Minibinder substitutions against a DUF6265 domain-containing protein

The target was a DUF6265 domain-containing protein from a Flavobacteriales bacterium.

Target sequence: MKNLFVLFVAFSFICSCAETDEMQFVKKLGGKWASEENENSRFFEEWEVLTNGNLRGKGFLLSDGVDTTVSEELKIEKIKNEIFYVATVKNENNNQPVKFLLVENDSQHLVFENKLHDFPQRIKYFFLSERELKVVVEGEYKGQNESNEMLLGKW

Starting binder sequence: MVYLAYLFFLFSRLARNPDVRLIERRGNRLVYEVTDPDDEDAVDLREALEAYRAAGGRPPDVEFRRRR

Co-folded model of the target and the binder:
Amino acid sequence: MKNLFVLFVAFSFICSCAETDEMQFVKKLGGKWASEENENSRFFEEWEVLTNGNLRGKGFLLSDGVDTTVSEELKIEKIKNEIFYVATVKNENNNQPVKFLLVENDSQHLVFENKLHDFPQRIKYFFLSERELKVVVEGEYKGQNESNEMLLGKW
Amino acid sequence: MVYLAYLFFLFSRLARNPDVRLIERRGNRLVYEVTDPDDEDAVDLREALEAYRAAGGRPPDVEFRRRR
């Protein structure tokens, strides 16, 4: 007769020590992203991950190697328990920023939303690979749901 | 890139609008033919281009000509 004594060692791990970085997927935007060149024009979206974990960025268009873009400053920042995509255009709208709340946040995609903005109301980023980023802007326009997308590669 | 995304969206609408037709592309200059000078897509693009310039951008030079 075999005495089966199963010593169940209850390993009490304190799993509460690991804090989830809510910016971890947003930080995947870091670097320089470019569209394919079309008609001597190329789009760039560039993000810097700051030491505090926020992001500073810009979007710009080179046409024949010349930057033809407004001075649009981009940020992604955490304020309390929320993460915002913030766009500010100098000398426009009294320098008032436009803010989009992060509403979907996972390893495959991000969705930033402002339901009060005209168009776009949503800015979506899809991480297709380490080197391939799809950007989709969408929202209601004249009573219709509209969207536009752009494929960016790591530059 | 909220401003650029909006401009590209508006150009996309023109490309799908049967009452608006691109008739000339020369460098940074675009000429569209419109059936109605008050076409809503054409009005929206003109307003957006004006705002883009006022903010210090250099968008394409866009002209609208009425169809005769």
């Amino acid at each position: 007769m075999k005495n089966l004594f199963v010593l169940f060692v209850a390993f009490s791990f304190i799993c509460s020590c690991a804090e989830t970085d809510e910016m971890q997927f947003v930080k995947k935007l870091g670097g320089k992203w470019a569209s394919e060149e079309n008609e001597n024009s190329r789009f760039f979206e560039e993000w810097e991950v700051l030491t505090n974990g926020n992001l500073r960025g810009k979007g710009f268009l080179l046409s024949d190697g010349v930057d033809t873009t407004v001075s649009e400053e981009l940020k992604i920042e955490k304020i309390k328990n929320e993460i915002f995509y913030v766009a500010t255009v100098k000398n426009e709208n009294n320098n008032q920023p436009v803010k989009f709340l992060l509403v979907e946040n996972d390893s495959q995609h991000l969705v930033f939303e402002n339901k009060l903005h005209d168009f776009p109301q949503r800015i979506k980023y899809f991480f297709l690979s380490e080197r391939e980023l799809k950007v989709v802007v969408e929202g209601e326009y004249k009573g219709q749901n509209e969207s536009n997308e752009m494929l960016l590669g790591k530059w | 890139m909220v401003y650029l995304a909006y401009l590209f969206f508006l150009f996309s609408r023109l490309a799908r609008n049967p009452d608006v037709r691109l008739i000339e592309r020369r460098g940074n200059r675009l000429v569209y033919e419109v059936t109605d000078p008050d076409d809503e897509d054409a009005v929206d693009l003109r307003e957006a281009l004006e705002a883009y310039r006022a903010a210090g951008g250099r968008p394409p030079d866009v002209e609208f000509r009425r169809r005769r």

All structures and binding effects described here came from computation, and none was measured.

Round 1. Tyr3→Lys, in the binder's first helix, was predicted to bind better than the starting design. The tyrosine had rested against target Val89 and Glu92, hydrogen bonding to the glutamate. Lysine kept both neighbours and replaced that bond with a salt bridge, so the gain may have come from pairing opposite charges. This variant became the working design.

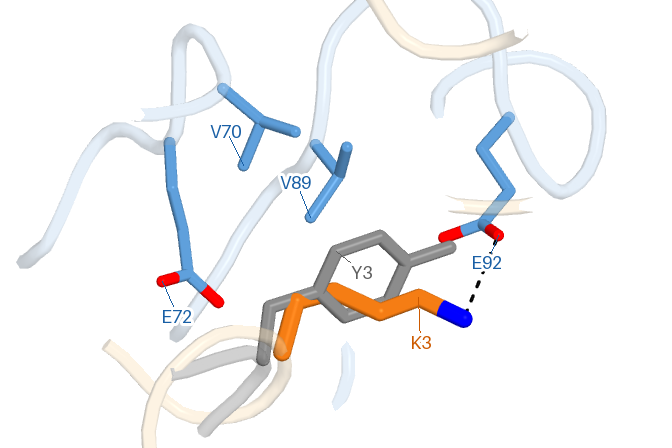
Tyr3→Lys beside target Val70, Glu72, Val89 and Glu92, with the old side chain gray, the new one orange and target residues blue. Dashes in these pictures mark polar contacts in a single prediction; the text follows the consensus of the predictions, so the two can differ.

Round 2. Ala55→Leu, in the second helix, was predicted to be advantageous. Alanine had reached only target Val70, whereas leucine also met Val89 and Glu92. The longer nonpolar side chain probably covered more of the hydrophobic surface formed by the valines. The substitution was carried forward.

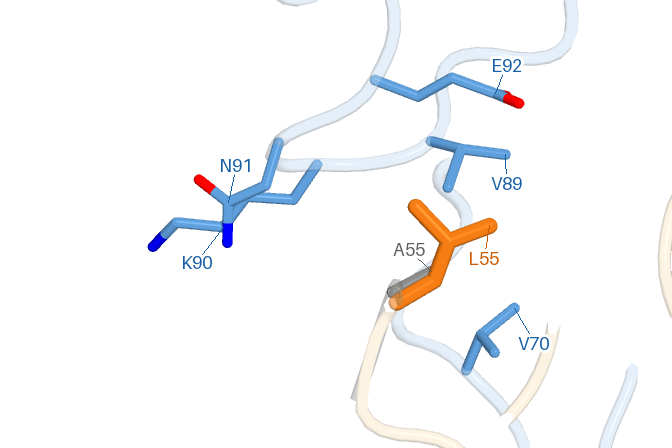
Ala55→Leu with target Val70, Val89 and Glu92.

Round 3. With Lys3→Leu, the binder was predicted to bind far worse. In the working design, the lysine lay along target Val70 and Val89, while leucine only grazed Glu72. Binder Tyr6 and Tyr52 also lost contacts. A branched, purely nonpolar side chain seemed ill suited to a site flanked by glutamates, and lysine stayed.

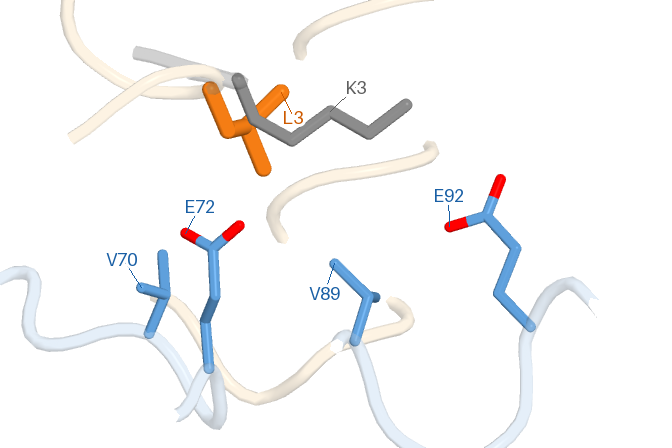
Lys3→Leu among target Val70, Glu72, Val89 and Glu92.

Round 4. Phe8→Lys, in the first helix, was predicted to be damaging. The ring had sat against target Phe43, Leu61 and Met150, of which lysine retained only Met150. A charged group was probably a poor replacement on this oily patch, and the substitution was dropped.

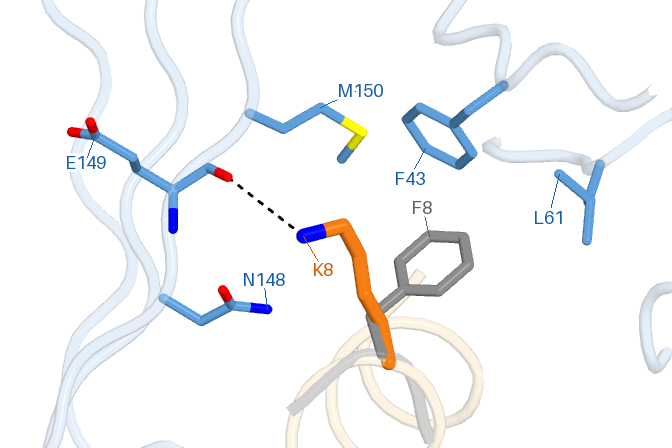
Phe8→Lys near target Phe43, Leu61 and Met150.

Round 5. Tyr52→Trp, in the second helix, was predicted to bind much worse. Both rings touched target Thr69 and Val70, but tyrosine hydrogen bonded to the backbone of Val70 and tryptophan to that of Thr68. The geometry of the original bond may have mattered, although the contacts did not fully explain so large a loss. Tyrosine was retained.

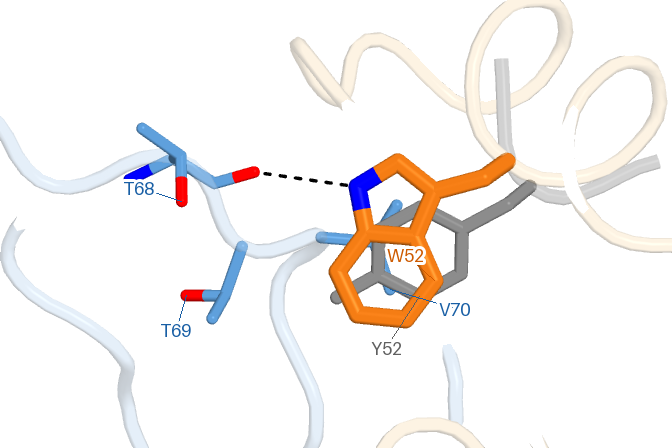
Tyr52→Trp alongside target Thr68, Thr69 and Val70.

Round 6. For Arg13→Asn, in the first helix, the prediction was severely damaging. Arginine had leaned against target Tyr141 and formed a salt bridge with Glu146. Asparagine, shorter and neutral, lost the bridge and hardly reached the ring. Length and positive charge both appeared useful here, so arginine remained.

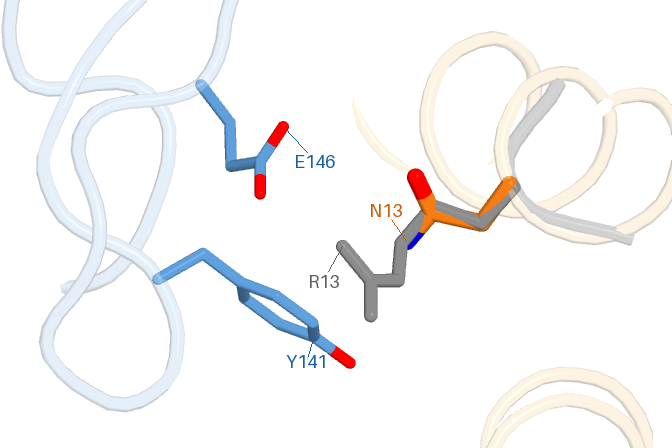
Arg13→Asn with target Tyr141 and Glu146.

Round 7. Tyr6→Ile, also in the first helix, was predicted to bind far worse and was discarded. Tyrosine had engaged target Phe119 and Tyr141, but isoleucine met only Phe119, and binder Arg13 lost its contact with Tyr141 as well. A broad ring was probably needed to span the target's aromatic side chains.

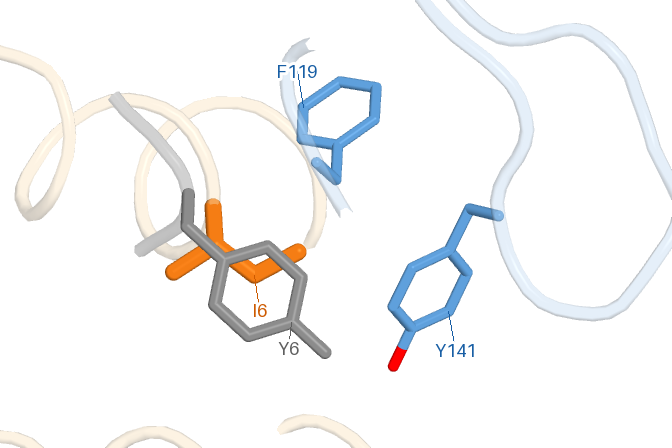
Tyr6→Ile beside target Phe119 and Tyr141.

Round 8. Phe9→Met, one helical turn further along, was predicted to bind better. Methionine kept the contacts with target Phe119, Tyr141 and Glu146 but gave up Asn148. Elsewhere, binder Lys3 gained a backbone hydrogen bond with target Glu72 and binder Ala5 reached target Pro120, while binder Met1, Val2 and Phe8 lost contacts. The flexible nonpolar side chain may have let the helix settle more comfortably, though these exchanges gave no clear explanation. Met9 joined the working design.

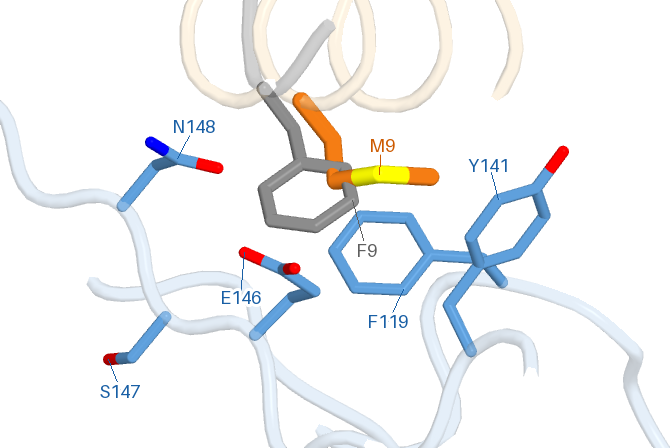
Phe9→Met among target Phe119, Tyr141, Glu146 and Asn148.

Round 9. Val2→Thr, at the start of the first helix, was predicted to be tolerated, with little change either way. Threonine preserved valine's backbone hydrogen bond with target Glu72 and its contact with Phe100, adding a further bond to Glu72 and a contact with His117. Binder Lys3, however, lost its hold on Glu72, which may have cancelled the gain. Valine was kept.

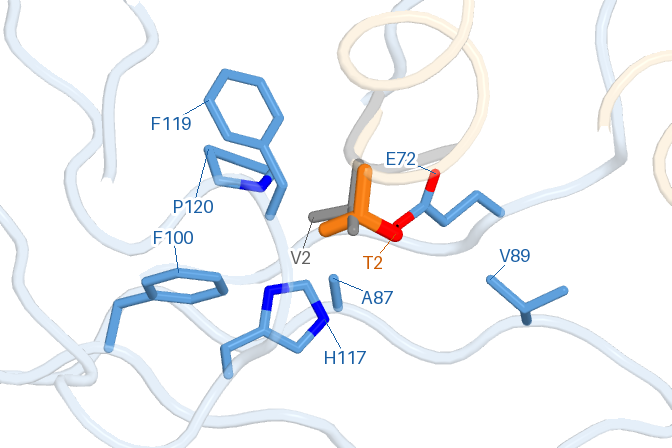
Val2→Thr near target Glu72, Phe100 and His117.

Round 10. Met9→Arg was predicted to be highly damaging. Methionine had nestled among target Phe119, Tyr141 and Glu146, but the arginine variant could not be placed reliably on the target, leaving its contacts unknown. Since both phenylalanine and methionine had been accommodated, the site probably disfavored a charge despite the nearby glutamate. Methionine stayed.

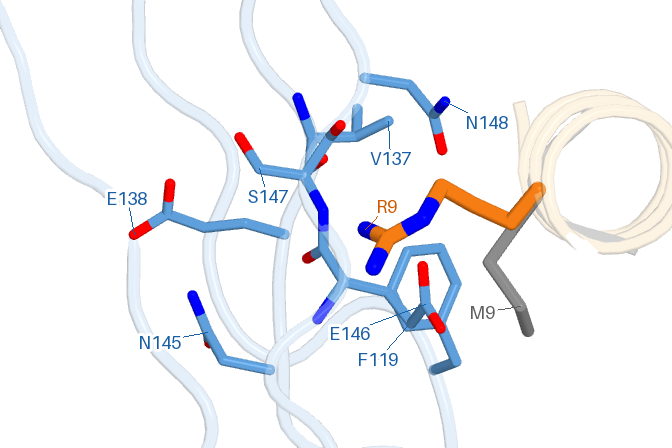
Met9→Arg, with the variant overlaid on the earlier design's pose, near target Phe119, Val137, Glu146 and Asn148.

Round 11. Glu40→Asp, in the second helix, was predicted to bind about as well as the working design. Glutamate had formed a salt bridge with target Lys142, whereas the shorter aspartate made no consistent contact. That bridge apparently contributed little, perhaps because binder Asp44 also paired with the same lysine. The substitution was not adopted.

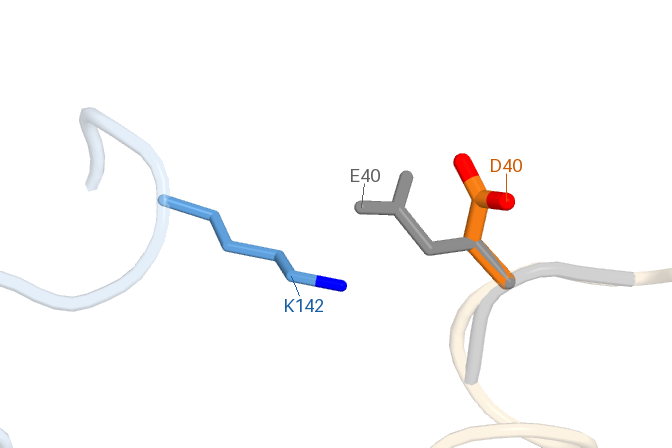
Glu40→Asp with target Lys142.

Round 12. Arg58→Ile, in the loop after the second helix, left predicted binding essentially unchanged. Both residues touched target Thr68 and formed a hydrogen bond with it from backbone to backbone. Such a bond needs no particular side chain, which likely explained the tolerance. Arginine remained in place.

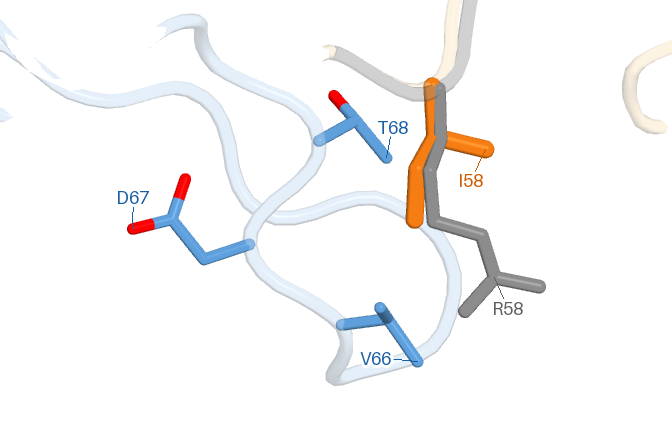
Arg58→Ile beside target Val66, Asp67 and Thr68.

Round 13. Ala5→Ile, in the first helix, was predicted to bind far worse. Alanine had fitted against target Pro120 and Val137. Isoleucine met Phe43, Val135 and Val137, but the binder shifted, and its Lys3 lost contact with target Glu72 and Val89 along with the salt bridge to Glu92. The bulky, branched side chain probably pushed the helix out of position, and it was rejected.

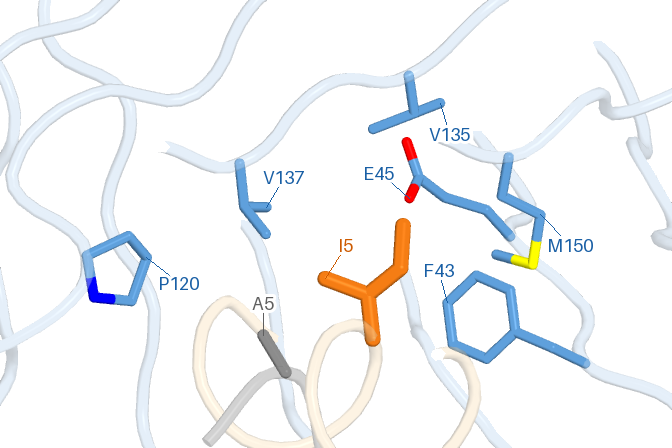
Ala5→Ile among target Phe43, Pro120, Val135 and Val137.

Round 14. Leu55→Met was predicted to be tolerated, without a gain. Methionine reached target Val70, Val89 and Glu92, just as leucine had. The patch seemed to need a nonpolar side chain longer than alanine, with its exact shape mattering less. The working design kept leucine.

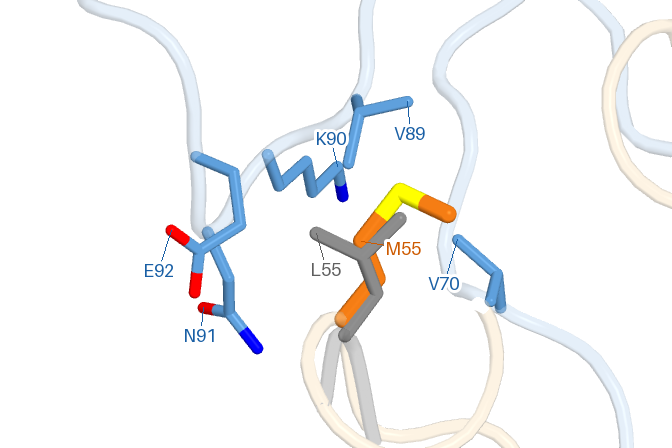
Leu55→Met with target Val70, Val89 and Glu92.

Round 15. With Ala5→Asp, predicted binding was about the same. Aspartate preserved alanine's contacts with target Pro120 and Val137; binder Met1 and Val2 gained contacts, while binder Tyr6 lost target Phe119. Taken with the isoleucine result, this suggested that bulk and shape mattered more than polarity here. Alanine was retained.

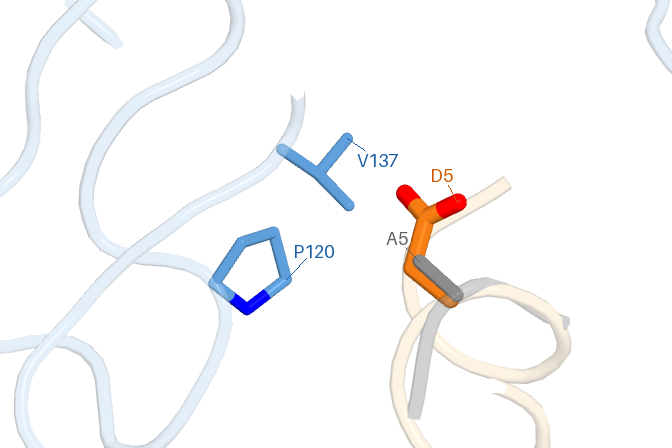
Ala5→Asp next to target Pro120 and Val137.

Round 16. Tyr52→Val was predicted to bind worse and was set aside. Valine only brushed target Val70, losing tyrosine's contact with Thr69 and its hydrogen bond to the Val70 backbone. Binder Arg58 also stopped resting against target Thr68. Both valine and tryptophan lacked the bond to Val70, which pointed to the value of tyrosine's reach and hydroxyl group.

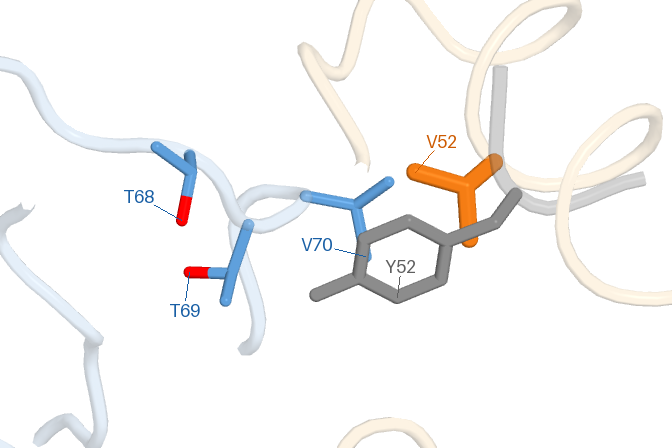
Tyr52→Val alongside target Thr68, Thr69 and Val70.

The best design overall was the one from round 8, carrying Tyr3→Lys, Ala55→Leu and Phe9→Met. It was predicted to bind far better than the starting design, and its interface was modelled with confidence.

Final binder sequence: MVKLAYLFMLFSRLARNPDVRLIERRGNRLVYEVTDPDDEDAVDLREALEAYRALGGRPPDVEFRRRR

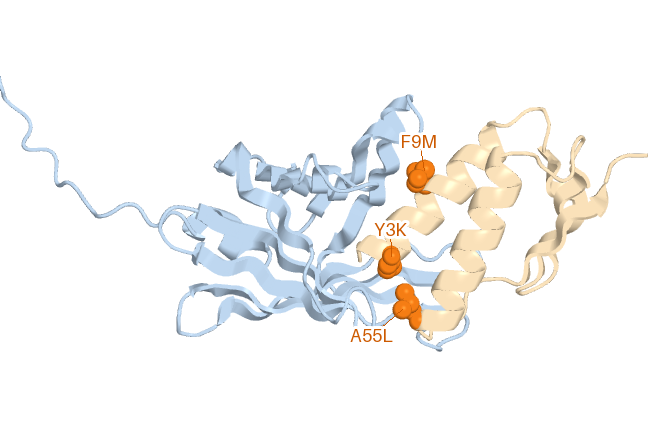
The whole final complex, with the target pale blue, the binder pale orange and side chains that differ from the start as orange spheres.

The predictions favored a binder whose first helix carried most of the interface. Around target Phe119, Tyr141 and Glu146, they preferred an aromatic ring at binder position 6, a flexible nonpolar side chain at 9 and a long, positive one at 13. Lysine suited position 3, between the target's valines and glutamates, while phenylalanine suited position 8, by target Met150, and position 5 did best with a compact residue. On the second helix, tyrosine at 52 and leucine or methionine at 55 were favored against target Val70 and its neighbours. Binder positions 2, 40 and 58 accepted the replacements tried.

The changes to avoid, according to the predictions, were a positive charge at binder position 8 or 9, branched bulk at 5, leucine at 3, loss of the ring at 6, a short neutral residue at 13, and either a larger ring or a small side chain in place of Tyr52.